The target is a bacterial DUF4357 domain-containing protein, possibly a single domain of it, with the sequence: MEEFLENIKLLVNALGFKIFEELRKDQTIEEQIKSTFYINAARGANAKGQMTNEGFVVLRNSEIASSPTNSFPQNLINLRQSLIDDDIISLINDKLIFKEDHLFFSPSAAAAVVMGRSANGLIEWKLNDGTILKSVESDN

The starting design is a 77-residue helical minibinder: SREELKRAFLRAILYVIETSRDREAREAALRAVEFLRRGRVRKSIVAETKYHLSEYAEDNGDEELLRLVDEAWRAAQ

The two are predicted to dock like this:
Amino acid sequence: MEEFLENIKLLVNALGFKIFEELRKDQTIEEQIKSTFYINAARGANAKGQMTNEGFVVLRNSEIASSPTNSFPQNLINLRQSLIDDDIISLINDKLIFKEDHLFFSPSAAAAVVMGRSANGLIEWKLNDGTILKSVESDN
Amino acid sequence: SREELKRAFLRAILYVIETSRDREAREAALRAVEFLRRGRVRKSIVAETKYHLSEYAEDNGDEELLRLVDEAWRAAQ
């Protein structure tokens, strides 16, 4: 383990957070029945994702909007381009497609990339029956 | 994997920023992000971290955090 990573761990622990310990010990994810959420939206957005304790996973073969909207924030432009540059998203058959499952820090970041605009992932990600992600997280 | 571990540490650091209003704690967390960026973190992880922090700051009207994020990213160039 590098000295740099130890310093980061010490700083976070000094602030009273236990998240490093939870990330190392969380084995309940394997026991959960994972619900799949969907976005089907304009400009070819057709994606599947799953909420996890570590963030929101967009599943391989999910399609993102072919073009961003006119008001696409610069940080989101940069994020979208970096995913293409890292070959996580590729142009296949004239569609921009996730080549592999990709873990986002949040469902809103995932929704924004998929839809090509600022988005609230708690509302935009939906089960097959239309139930929004916010409702599912509230129950648990 | 080593990349998964770096992402997990980034998530923990972001959690500190989201749950603490203490300026000193937030500045320490942002310095830790800068150290991870220098340690060969993939471009997409760096871009997502900035996007997440900026969106969080905007959603909460946290102008001080937004300025600190911009400063940290500019200083790293």
């Amino acid at each position: 383990m590098e000295e740099f990573l130890e310093n980061i761990k010490l700083l976070v622990n000094a602030l009273g957070f236990k998240i490093f310990e939870e990330l190392r010990k969380d084995q309940t994810i394997e026991e959960q029945i994972k619900s799949t959420f969907y976005i089907n939206a304009a400009r070819g957005a057709n994606a599947k994702g799953q909420m996890t304790n570590e963030g929101f996973v967009v599943l391989r073969n999910s399609e993102i909007a072919s073009s961003p909207t006119n008001s696409f924030p610069q940080n989101l432009i940069n994020l979208r381009q970096s995913l293409i540059d890292d070959d996580i998203i590729s142009l296949i058959n004239d569609k921009l497609i996730f080549k592999e499952d990709h873990l986002f820090f949040s469902p809103s970041a995932a929704a924004a990339v998929v839809m090509g605009r600022s988005a609230n992932g708690l509302i935009e990600w939906k089960l097959n029956d239309g139930t929004i992600l916010k409702s599912v997280e509230s129950d648990n | 994997s080593r990349e998964e571990l770096k992402r997990a540490f980034l998530r923990a650091i972001l959690y500190v920023i989201e749950t603490s209003r203490d300026r000193e704690a937030r500045e320490a967390a942002l310095r830790a992000v800068e150290f991870l960026r220098r340690g060969r973190v993939r471009k997409s992880i760096v871009a997502e971290t900035k996007y997440h922090l900026s969106e969080y700051a905007e959603d909460n009207g946290d102008e001080e955090l937004l300025r600190l994020v911009d400063e940290a990213w500019r200083a790293a160039q």

The site on the target combines a largely hydrophobic helical face (F4, I8, L11, V12, L15) with a helical stretch that mixes leucines (L76, L79, L83) and polar residues (N75, N78, S82, D86). It also includes a short strand (H102 to F104), loop residues such as E54 and F105, and helical A109. All structures and binding outcomes here are computed, not measured.

Each candidate is compared with its parent, the best design so far. The starting design cannot be placed on the target with confidence, so its contacts are unknown.

A47Y, in binder helix 3, is expected to lower affinity for the target. A methyl group gives way to a large phenolic side chain that may be hard to accommodate, but neither design has a reliable pose in which to check this.

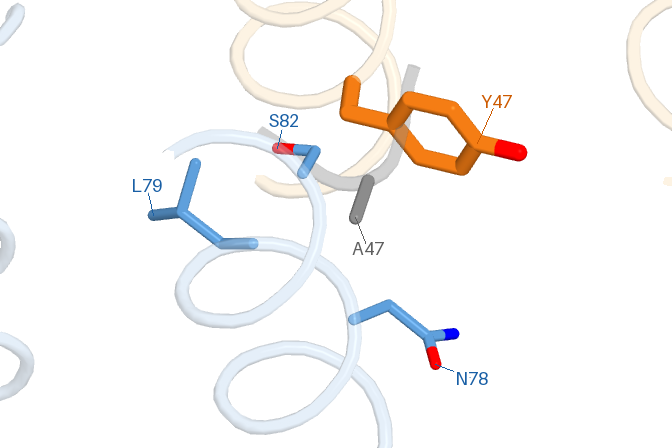
Binder mutation A47Y, with the old side chain in gray, the new one in orange and target residues N78, L79 and S82 in blue. Dashes in these pictures mark polar contacts in a single prediction; the discussion ignores those that don't recur across predictions.

According to the structural model, Y15T in binder helix 1 leaves binding about the same. Trading the aromatic ring for a small, branched alcohol does not settle the binder's placement, and the mutation is not kept.

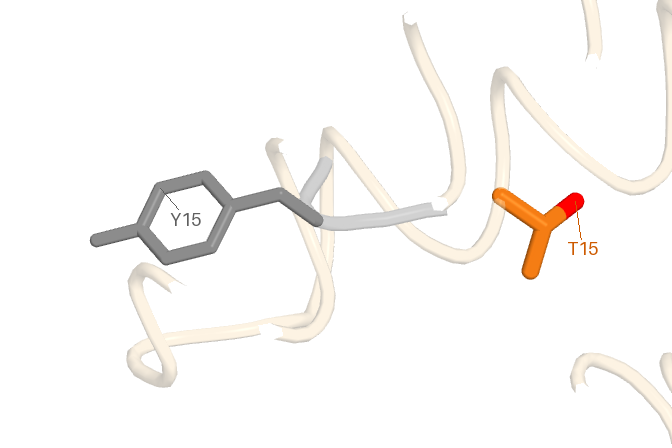
Y15T, with the old binder laid onto the new pose and no target residue close enough to draw.

The predicted interface for E48D, in binder helix 3, is likely worse than that of the parent. Aspartate keeps the negative charge but is one methylene shorter, which suggests that charge alone is not enough here.

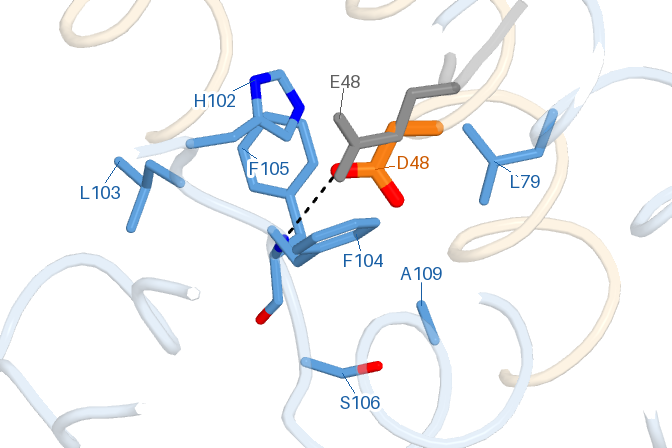
E48D with target L79, H102 to S106 and A109.

With E48K at the same position, predicted binding goes down. Lysine is long but reverses the charge. Since aspartate also loses, charge reversal cannot be the whole explanation, and no dependable contacts are available to refine it.

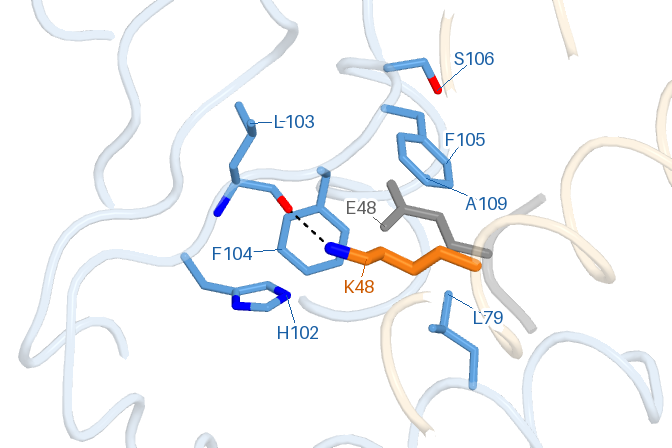
E48K with target L79, H102 to S106 and A109.

Computed against the parent, K43Y in binder helix 3 is negative for binding. A flexible cation becomes a neutral aromatic residue, but the pose stays uncertain and the cause is unresolved.

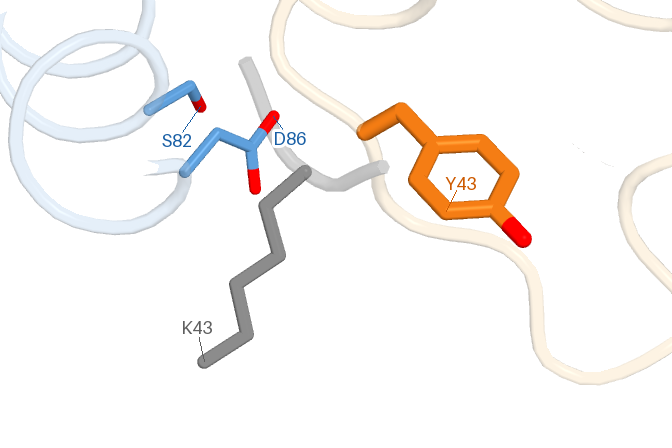
K43Y with target S82 and D86.

L36F, in binder helix 2, is expected to leave affinity roughly intact. The larger hydrophobic side chain appears tolerated, yet it produces no defined binding mode and is not carried forward.

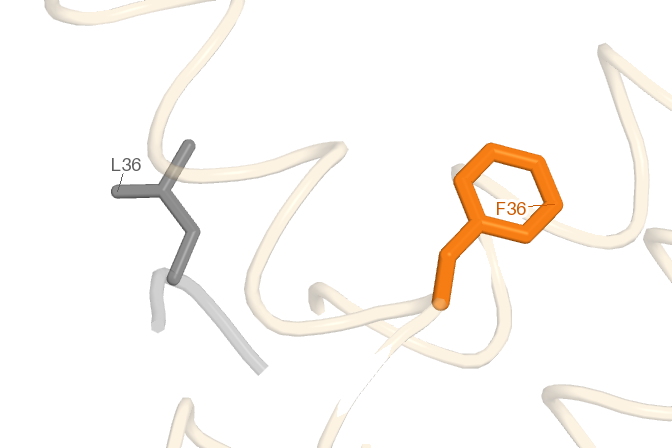
L36F, with the old binder overlaid on the new pose and no target residue within drawing range.

In the structural model, A47G in binder helix 3 decreases binding. Glycine removes the methyl group and generally destabilizes helices. With both a larger and a smaller residue faring worse, alanine may offer a useful balance of size and helix preference.

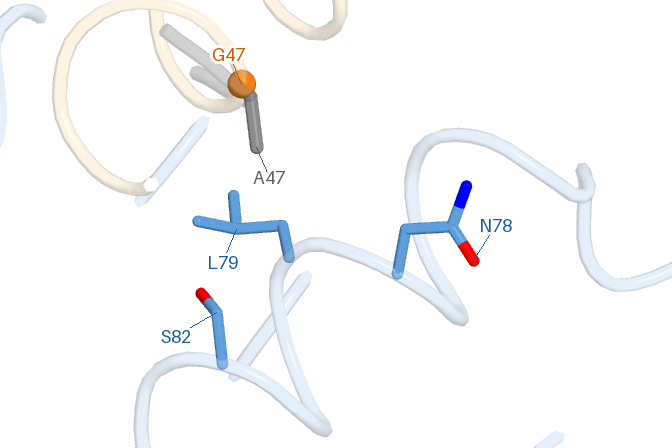
A47G with target N78, L79 and S82.

For Y51F, also in binder helix 3, the modelled interface is likely poorer than the parent's. Only the hydroxyl is removed, which implies a role for that group, although no partner for it can be assigned.

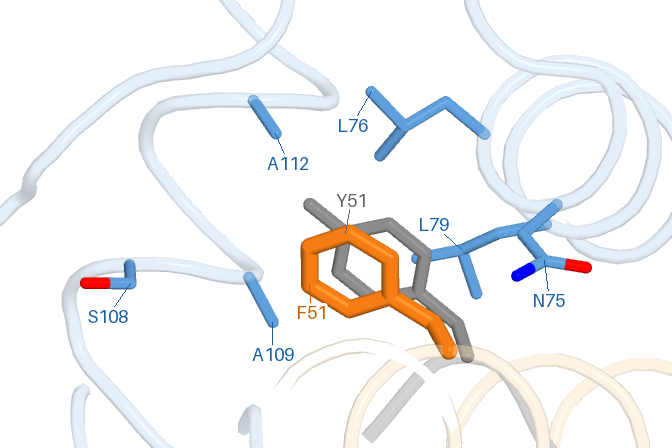
Y51F with target N75, L76, L79, S108, A109 and A112.

When E48Y and Y51I are made together in binder helix 3, predicted binding falls. One replaces an acid with a ring, and the other replaces a ring with a branched aliphatic group. Placement remains unreliable, and the loss cannot be divided between them.

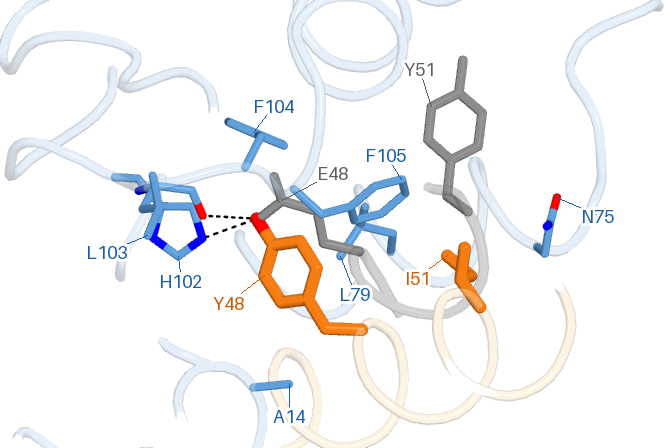
E48Y and Y51I with target A14, N75, L79 and H102 to F105.

The computed effect of E48I on binding is negative. Isoleucine is the third single replacement to lose at this binder position. The combination of reach and a carboxylate may be what favors glutamate, though there is no trustworthy pose to confirm it.

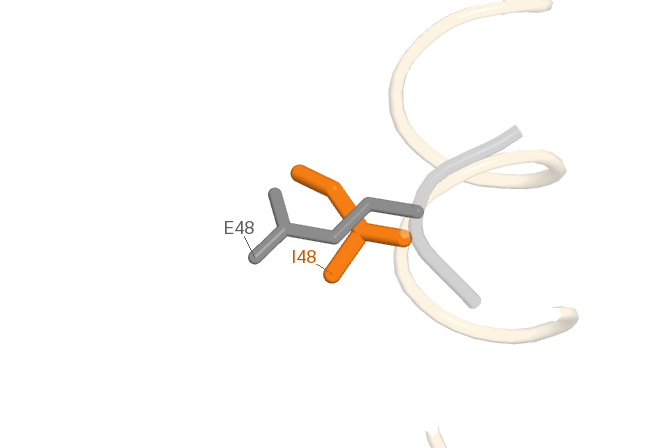
E48I, with the old binder laid onto the new pose and no target residue near enough to show.

L36M, in binder helix 2, is expected to leave affinity essentially unchanged. Like phenylalanine, methionine leaves the pose undefined, and the position seems indifferent among these hydrophobic residues. The starting design remains the parent.

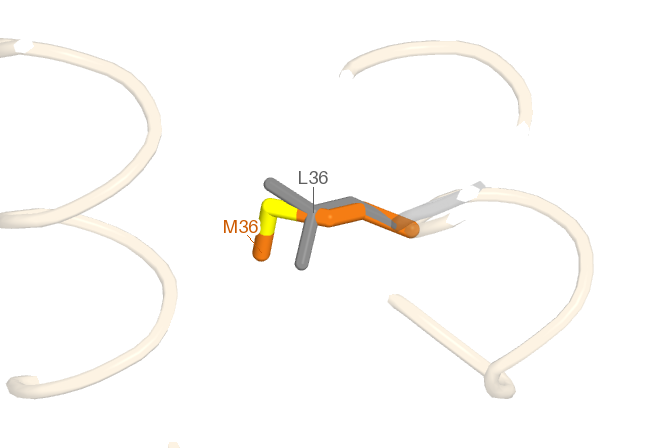
L36M, with the old binder superposed on the new pose and no target residue close enough to draw.

According to the model, R7W and R11H together decrease binding. The pair removes two positive charges from binder helix 1 and adds two rings. Without a credible pose or a test of each alone in this parent, neither can be blamed.

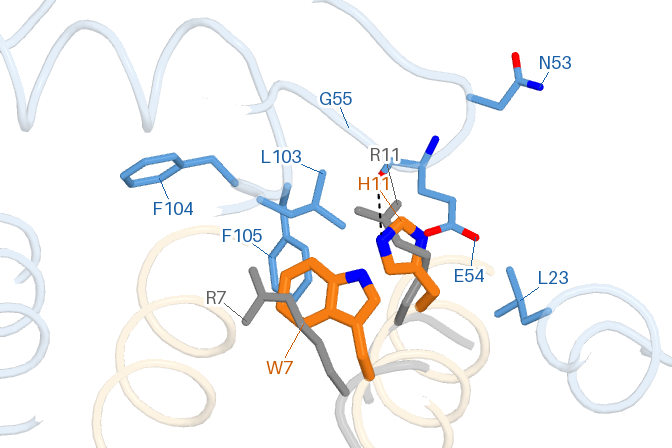
R7W and R11H with target L23, N53 to G55 and L103 to F105.

The predicted interface for F9A with L14F, both in binder helix 1, is likely far better than that of the parent. The binder now adopts a confident pose, in which its A9 only grazes target I8 and L11 while its F14 rests against target F105. Removing bulk at position 9 may let the helix settle onto the hydrophobic face, or the new aromatic contact may help; this candidate alone cannot separate the two. It becomes the parent.

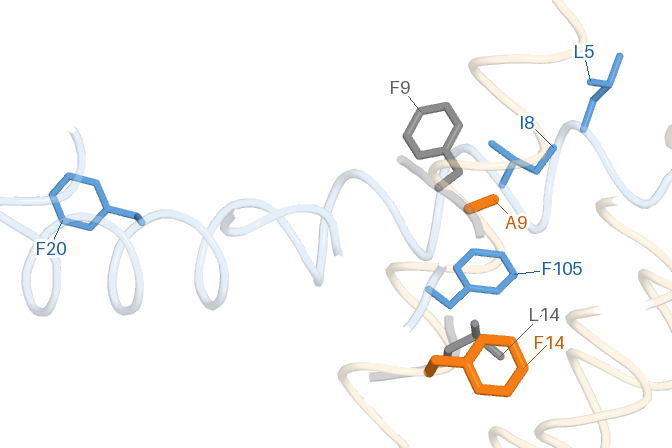
F9A and L14F with target L5, I8, F20 and F105.

With R7W in helix 1 of this parent, predicted binding drops sharply. Binder R7 hydrogen-bonds to the backbone of target L103 and F104 and lies against L103 and F105, whereas W7 keeps only the F105 contact. The pose shifts, and binder E48 loses its contact with target A109. The backbone bonds may therefore help anchor this arrangement, and the parent is retained.

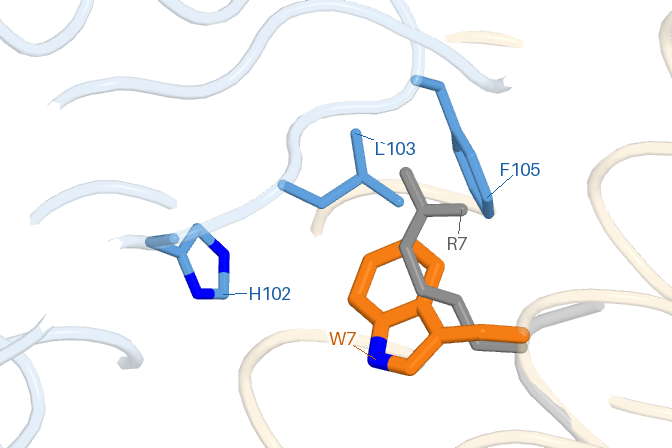
R7W with target H102, L103 and F105, the old binder laid onto the new pose.

Computed against the parent, the reversion F14L in binder helix 1 is positive for binding. Leucine contacts target F105 as phenylalanine does, and binder Y15 gains a contact with target I19, perhaps because the smaller neighbor allows a closer fit. This candidate becomes the parent. It differs from the start only by F9A, so that mutation accounts for the earlier large gain.

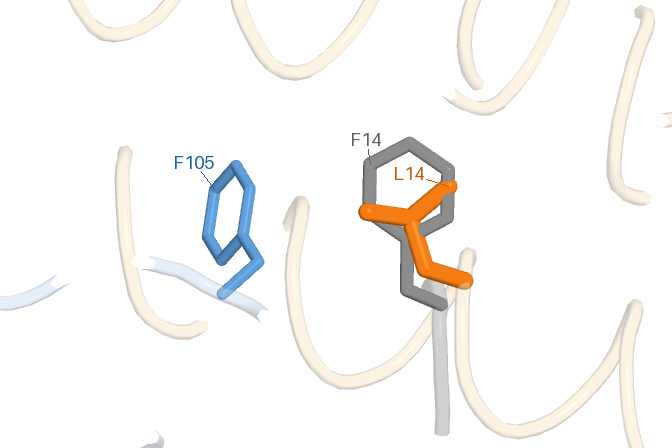
F14L with target F105.

R7W, now made in the parent carrying A9 and L14, is expected to raise affinity. Here binder R7 hydrogen-bonds to the backbone of target E54 and F104 and contacts L103 and F105. W7 retains the F105 contact and hydrogen-bonds to the L103 backbone, presumably through its indole NH.

Nearby, binder R11 exchanges a hydrogen bond to the target N53 backbone and packing against E54 for a salt bridge with E54 and packing against L103. Binder E18 gains contact with target F105, while binder Y15 loses target I19. Because the same mutation is strongly unfavorable alongside binder F14, one inference is that two large rings cannot both fit well around target F105. The mutation is kept.

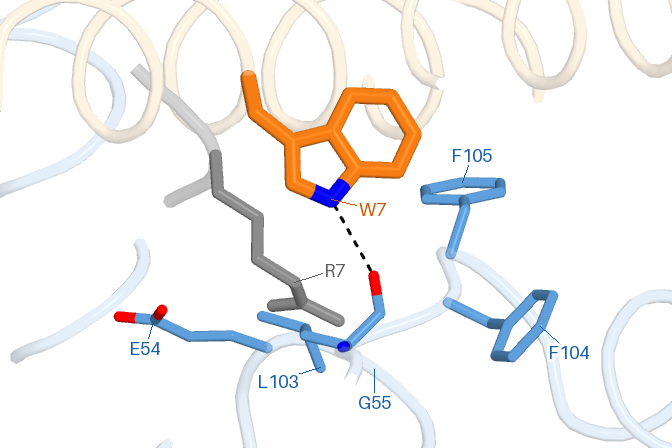
R7W with target E54, G55 and L103 to F105.

The best design carries R7W and F9A, has a confidently modelled interface and is predicted to bind far better than the start: SREELKWAALRAILYVIETSRDREAREAALRAVEFLRRGRVRKSIVAETKYHLSEYAEDNGDEELLRLVDEAWRAAQ

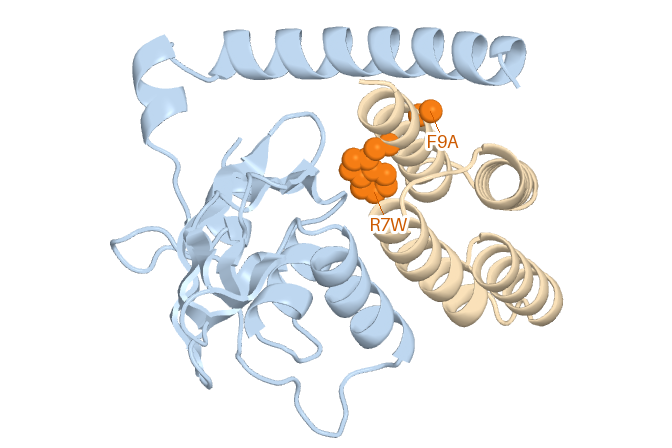
The whole final complex, with the target in pale blue, the binder in pale orange and side chains that differ from the start as orange spheres.

The predictions favor a binder that engages this target mainly through helices 1 and 3. In helix 1, the largest benefit comes from a small residue, alanine, at position 9, opposite target I8 and L11. Binder I13 and Y15, with F35 from helix 2, cover target I8, L15 and F4, respectively. Target F105 is surrounded by binder W7, R11, L14, E18 and H52. Here the preferred combination is tryptophan at 7, offering both a ring and a hydrogen bond donor, with leucine at 14, while R11 pairs with target E54.

In helix 3, the predictions favor keeping K43, A47, E48 and Y51, although their replacements are tested only before a confident pose emerges. In the final complex, binder K43 meets target S82, and the small A47 sits against target L79. The long, acidic E48 lies along target L79 and F104 and reaches the F105 backbone, while Y51 contacts target N75, L76 and A109. Untested polar contacts complete this side: binder R42 and S44 engage target D86, and binder K50 and S54 hydrogen-bond to target N75.

Binder position 36 offers little to gain among the hydrophobic residues tried. The predictions disfavor phenylalanine at 9, tyrosine at 43, glycine or tyrosine at 47, a shorter, basic or hydrophobic residue at 48, loss of the hydroxyl at 51, and tryptophan at 7 combined with phenylalanine at 14.